Mutating a Minibinder Against a Streptomyces WD40 Repeat Protein

The target is a WD40 repeat domain-containing protein from Streptomyces, possibly a single domain of it.

Target sequence: MTTADDGTMVLLDQRGRLSLQRSPTAPRPGGIASLLEDEPGVREHLVEEAVQRGRVTALACASELLISGDPEGAVQVLKWNSGGAKRTSMALHEGAVTDVAVVELAEGGALVYSGSQDGRVRLWATDREPLATAVAERDCAVTALSASLTGAGVALAIGWVDGLVEYSVTGAETSVRHFRPGPAVRALSVLPSGVVLIGTDESLICVEPS

Starting minibinder sequence: MREPRYVEYPPAPGSRLAVRIRPVGPDTAAVRLRADDGVLDGLVLPDLTLVPLSGTPAELRSRWRTVRPEEV

All structures and outcomes described here are computed predictions, and none comes from a binding experiment.

The first variant combines P26M and V31D. In the starting design, which serves as the baseline, the binder's loop residue Pro26 rests on target Pro192 and hydrogen-bonds through its backbone to Ser193, while binder Val31, in strand 3, packs against target Leu204. The pair is predicted to be strongly deleterious. No reliable pose emerges, so the new contacts are unknown. Placing a charged aspartate against a leucine is a plausible cause, although the two mutations cannot be separated here.

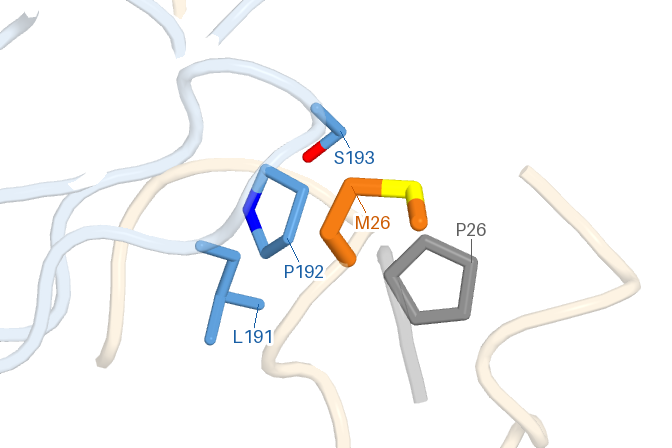
P26M, with the variant laid onto the earlier pose near target Leu191, Pro192 and Ser193; in the close-ups, the old side chain is gray, the new one orange and the target's residues blue. Here and below, any dashes link polar atoms that lie close in one sampled model; the discussion ignores those that don't recur across predictions.

The next variant carries E8R and T28R. Binder Glu8, in strand 1, lies against target Ser203 and hydrogen-bonds to it, and binder Thr28, in strand 3, only grazes target Leu191. This variant comes out ahead in the prediction and becomes the baseline. Arg8 keeps the Ser203 contacts and also reaches target Ile205, while Arg28 stays peripheral. Binder Tyr6 trades target Ile205 for Phe179, and binder Val44 gains target Leu197. Arginine's long aliphatic stem may suit the surface at Ile205, but either mutation could be responsible.

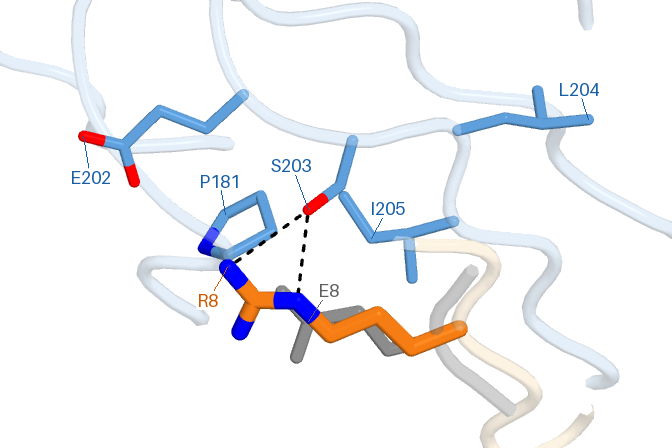
E8R beside target Pro181, Glu202, Ser203, Leu204 and Ile205.

E3A and R28V alter two marginal binder positions: Glu3, in the N-terminal loop, brushes target Glu208 and Ser210, and Arg28 brushes target Leu191. The variant scores far below the baseline. Ala3 still skims Ser210, Val28 still skims Leu191, and binder Ala29 now packs on that leucine. These small differences do not explain so large a drop.

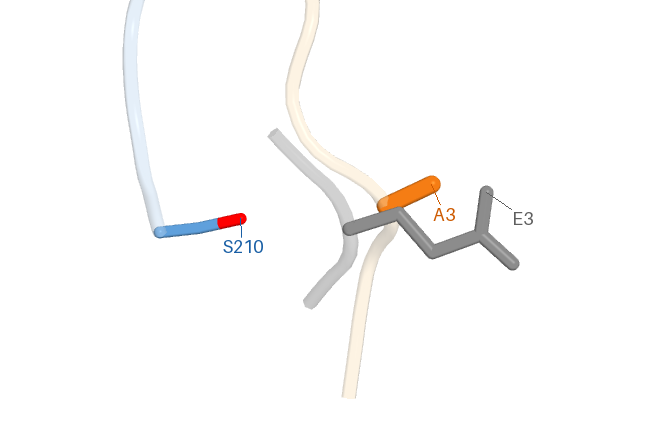
E3A near target Ser210.

D41E lengthens an acidic side chain in the binder's strand 4, where Asp41 has no persistent contact with the target in the baseline. The mutation is predicted to be neutral, and Asp41 stays. Glu41 finds no steady partner either, as might be expected of a conservative change away from the main contacts.

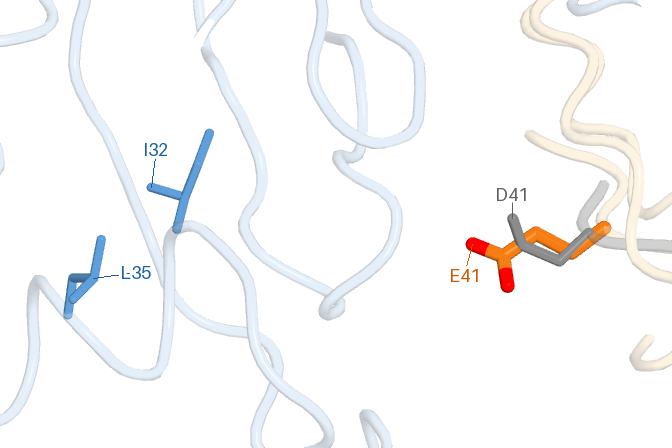
D41E with target Ile32 and Leu35.

R8Q and R28T remove both recently introduced arginines. Binder Arg8 hydrogen-bonds to target Ser203 and packs on it and Ile205, while Arg28 lies at the fringe of target Leu191. The predicted effect is strongly negative. Gln8 touches Ser203 but loses the hydrogen bond and the reach to Ile205, and Thr28 remains marginal. Binder Tyr6 returns from target Phe179 to Ile205, and binder Tyr9 stops packing on target Leu204 and Cys206. Looser packing along strand 1 may contribute, though neither mutation is tested alone.

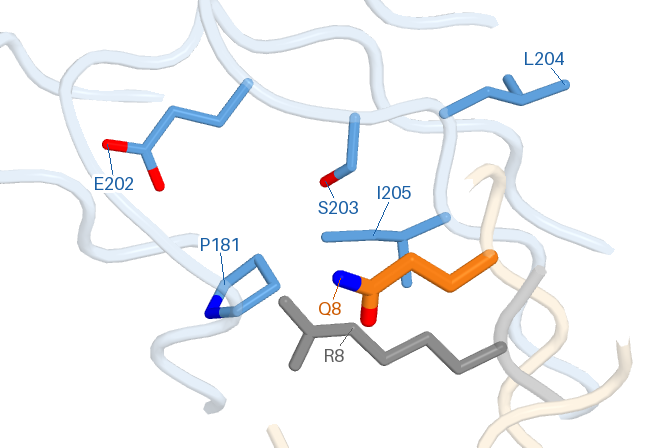
R8Q beside target Pro181, Glu202, Ser203, Leu204 and Ile205.

With E3P and R28I, the binder again changes at Glu3, lightly touching target Glu208 and Ser210, and at Arg28, lightly touching Leu191. The result is a much poorer predicted binder. Pro3 and Ile28 make only glancing contacts, and binder Tyr9 again loses its packing on target Leu204 and Cys206. All three variants that replace Arg28 fall far behind, suggesting a role that its contacts do not reveal. Each carries a second mutation, however, and two also remove Glu3.

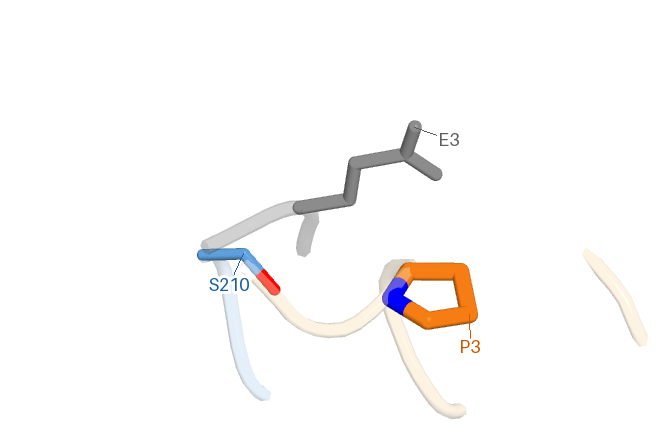
E3P near target Ser210.

R5M and R16F exchange two binder arginines for hydrophobic residues. Arg5, in strand 1, meets target Glu208 through a backbone hydrogen bond, packing and a salt bridge, and the loop residue Arg16 is in slight contact with target Asp201. The variant comes out far behind in the prediction. The pose shifts, Met5 keeps only the backbone bond, and Phe16 skims target Thr200 through Ser203. Binder Tyr6 and Ala29 gain packing on target Ile205 and Leu191, respectively. Removing positive charge beside acidic target residues is a likely cost.

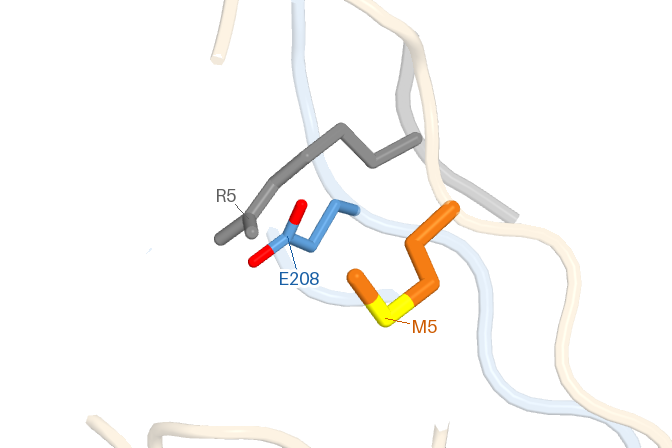
R5M beside target Glu208.

Another variant pairs Y6R with D41A. Binder Tyr6 packs against target Phe179 and Val207, whereas binder Asp41 has no stable partner on the target. The prediction places this variant far below the baseline, and it yields no dependable pose. Replacing an aromatic ring with a charged group on a hydrophobic patch seems the likelier cause, although Asp41 could matter to the binder's own fold.

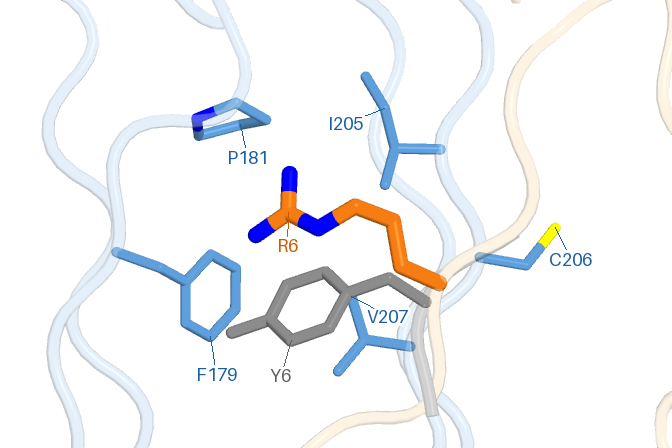
Y6R, with the variant laid onto the earlier pose, near target Phe179, Pro181, Ile205, Cys206 and Val207.

P26Y changes only the binder proline that rests on target Pro192 and makes backbone hydrogen bonds to Ser193. Its predicted effect is negligible, and the baseline keeps Pro26. Tyr26 packs on both target residues and preserves the backbone-to-backbone bond. This tolerance of a large side chain points toward V31D as the main problem in the first variant, though methionine itself has not been tested alone.

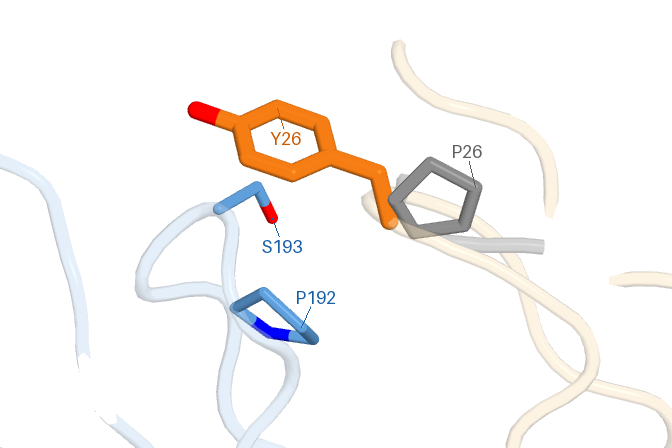
P26Y beside target Pro192 and Ser193.

L17I swaps one isomer for another in a binder loop. Leu17 forms a backbone hydrogen bond with target Asp201 and packs on Glu202 and Ser203. The mutation is predicted to be beneficial and is carried forward. Ile17 makes the same contacts, but its neighbors adjust: binder Pro10 now packs on target Ser203 and binder Val19 on target Leu204, while binder Val44 loses target Leu197. The β-branched isoleucine may favor an extended backbone and so seat the surrounding residues more snugly.

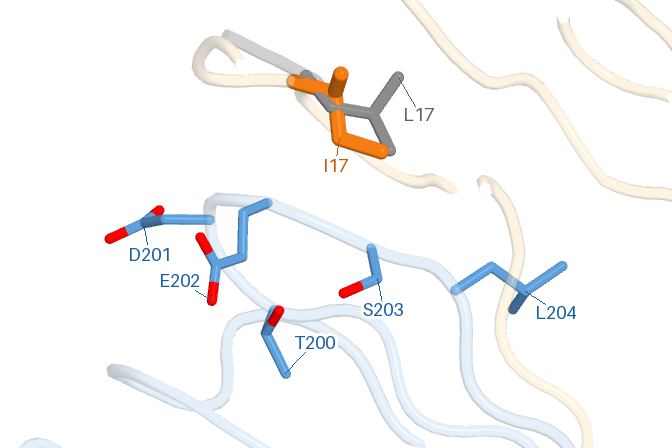
L17I, with the old binder laid onto the new pose, beside target Thr200, Asp201, Glu202, Ser203 and Leu204.

P4R and R8V are introduced together. In the current baseline, binder Pro4 packs on target Arg177, Phe179 and Pro209. Binder Arg8 packs on target Ser203 and Ile205 and hydrogen-bonds to Ser203 and the backbone of Pro181. The variant scores about level with the baseline and is not adopted.

The pose nevertheless changes. Val8 has no lasting target contact, Arg4 pairs its backbone with target Cys206, and binder Met1 packs on target Val207. Binder Arg5 gives up target Glu208, and binder Arg2 takes over the backbone bond and packing there. The N-terminal segment appears to slide into a different register, so this result says little about valine in the original arrangement.

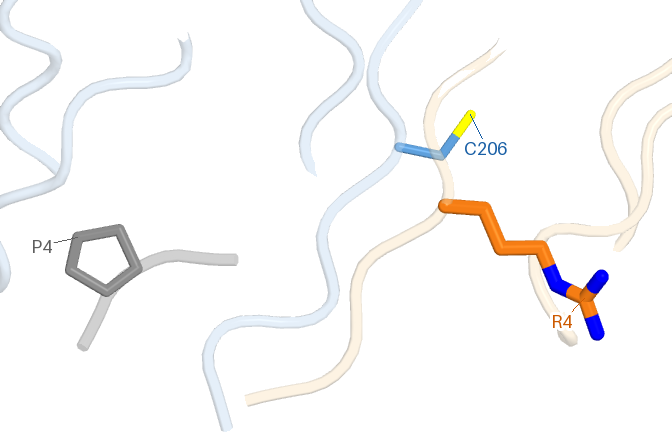
P4R, with the old binder laid onto the new pose, beside target Cys206.

P26E places an acid at the binder position that contacts target Pro192 and Ser193. The variant is neither a better nor a poorer predicted binder, so Pro26 remains. Glu26 keeps the Pro192 packing and the backbone-to-backbone bond with Ser193, while binder Pro4 loses target Pro209. Since proline, tyrosine and glutamate fare alike, this contact probably depends mostly on the main chain.

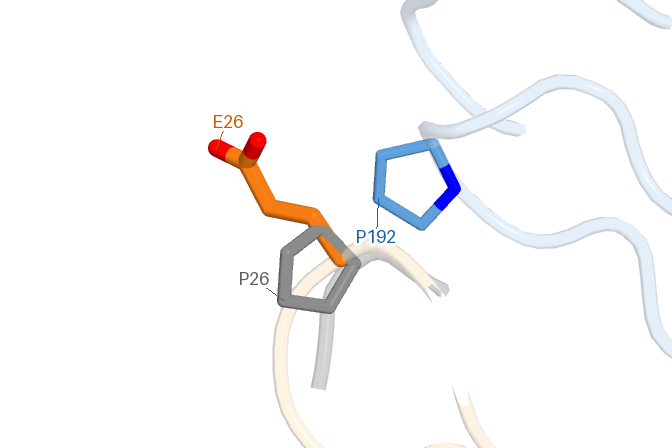
P26E beside target Pro192.

W64F reduces the size of an aromatic residue in the binder's helix, where Trp64 makes no sustained contact with the target. The predicted effect is positive, and the variant becomes the baseline. Phe64 does not engage the target either, so the contacts offer no explanation. The smaller ring may fit better within the binder's own structure.

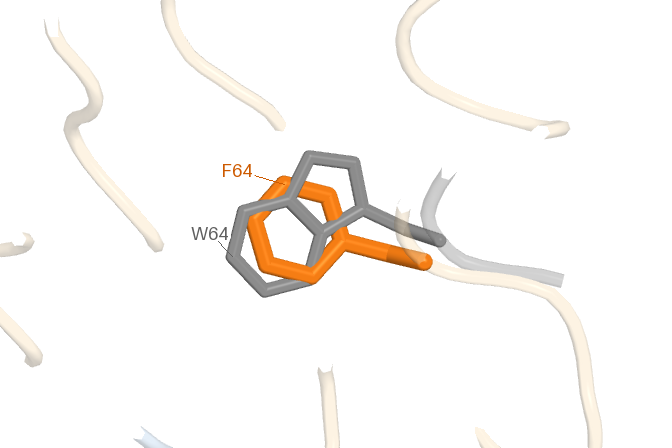
W64F, with the old binder laid onto the new pose and no target residue close enough to be drawn.

V44F enlarges a hydrophobic residue in the binder's strand 4, where Val44 packs on target Cys206. This mutation is predicted to be highly deleterious. Phe44 reaches target Val195 and Leu197 as well as Cys206, and binder Leu48 gains target Glu208. However, binder Tyr9 loses Cys206 and binder Ile21 loses target Leu188. The ring probably crowds an already filled interface, making its new contacts at its neighbors' expense.

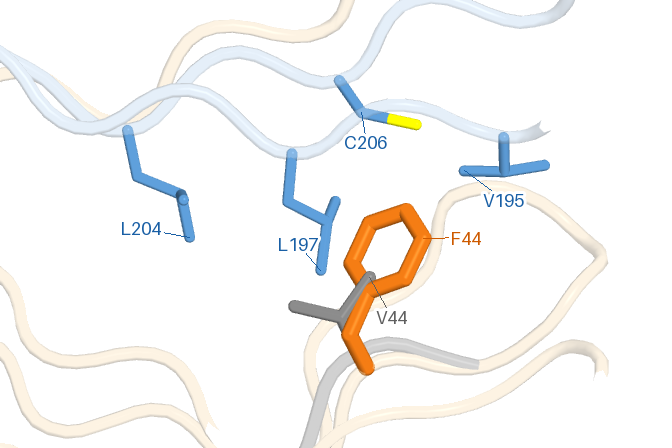
V44F among target Val195, Leu197, Leu204 and Cys206.

L33F introduces a ring in the binder's strand 3, where Leu33 lies against target Leu204. The variant scores below the baseline and is set aside. Phe33 still packs on Leu204 but gains no further partner, and binder Arg8 loses its hydrogen bond to the backbone of target Pro181. The added bulk may nudge strand 1 out of its preferred position.

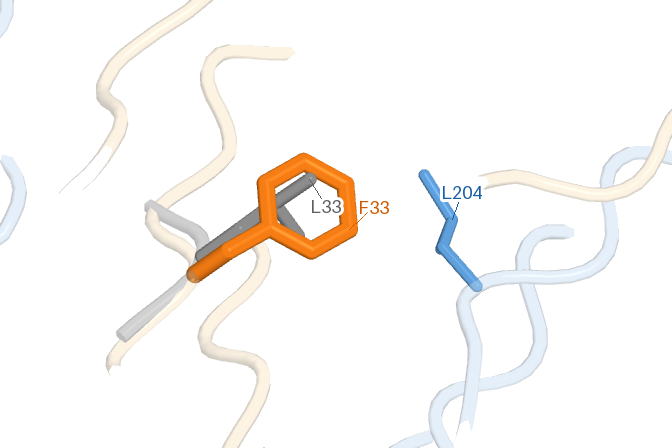
L33F against target Leu204.

E3D and I21Y combine a peripheral change with a central one. Binder Glu3 only grazes target Ser210, whereas binder Ile21, in strand 2, nestles against target Ala187, Leu188, Ser189 and Leu197. The variant falls far behind in the prediction, with no trustworthy pose. Tyrosine is probably too large and polar for the isoleucine's site. Yet every variant that replaces Glu3 also does badly, so E3D cannot be dismissed.

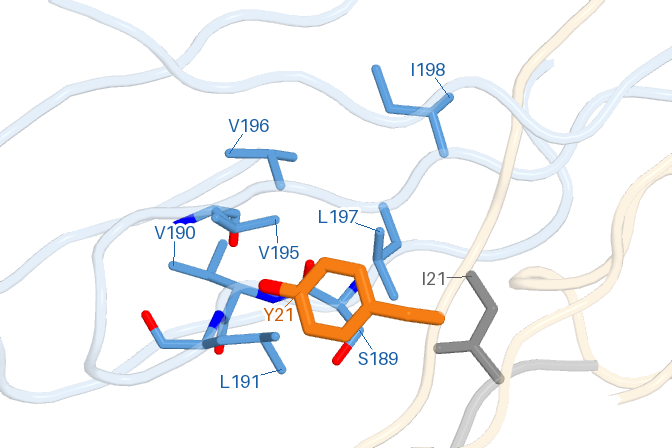
I21Y, with the variant laid onto the earlier pose, near target Ser189, Val190, Leu191, Val195, Val196, Leu197 and Ile198.

R22L removes a charge from the binder's strand 2, where Arg22 packs on target Leu36. The change is predicted to be neutral and is not kept. Leu22 no longer packs on Leu36 and merely brushes target Gln14, suggesting that the original contact contributes little.

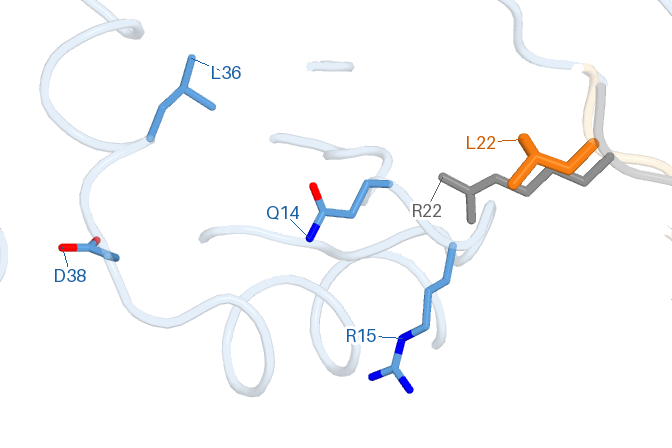
R22L with target Gln14, Arg15, Leu36 and Asp38.

The best design overall carries E8R, L17I, T28R and W64F. It is a far better predicted binder than the starting design, and its interface is modelled with confidence.

Final sequence: MREPRYVRYPPAPGSRIAVRIRPVGPDRAAVRLRADDGVLDGLVLPDLTLVPLSGTPAELRSRFRTVRPEEV

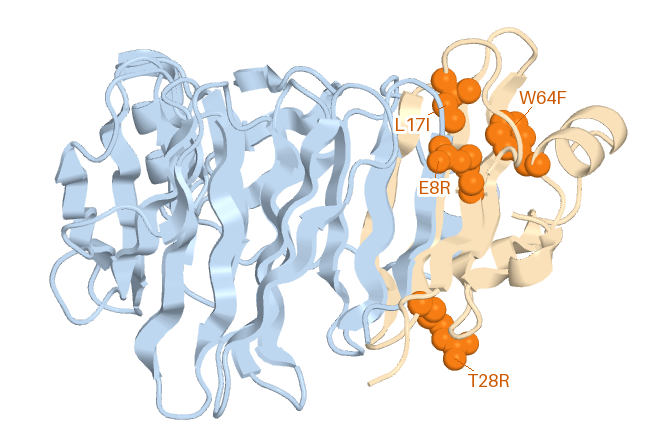
The final complex, with the target in pale blue, the binder in pale orange and the side chains that differ from the start as orange spheres.

The predictions favor a binder whose first strand pairs with the target's C-terminal strand, with backbone hydrogen bonds from binder Arg5, Val7 and Tyr9 to target Glu208, Cys206 and Leu204. They favor aromatic packing by Tyr6 on target Val207 and by Tyr9 on Leu204 and Cys206, along with positive side chains at binder positions 5 and 16, facing target Glu208 and Asp201. In this register, arginine appears to suit position 8, reaching target Pro181, Ser203 and Ile205, and isoleucine is preferred to leucine at position 17.

Against the target's hydrophobic surface around Leu197, Leu204 and Cys206, the predictions favor aliphatic residues of modest size: binder Val19, Ile21, Val31, Leu33 and Val44. Phenylalanine is disfavored at position 33 and strongly so at 44. Paired mutations also argue, less directly, against tyrosine at 21 and charge at 6 or 31. Binder positions 22 and 26 tolerate quite different side chains, and position 41 accepts either acid. Phe64 is favored, and Glu3 and Arg28 seem worth keeping, although target contacts account for none of these three preferences.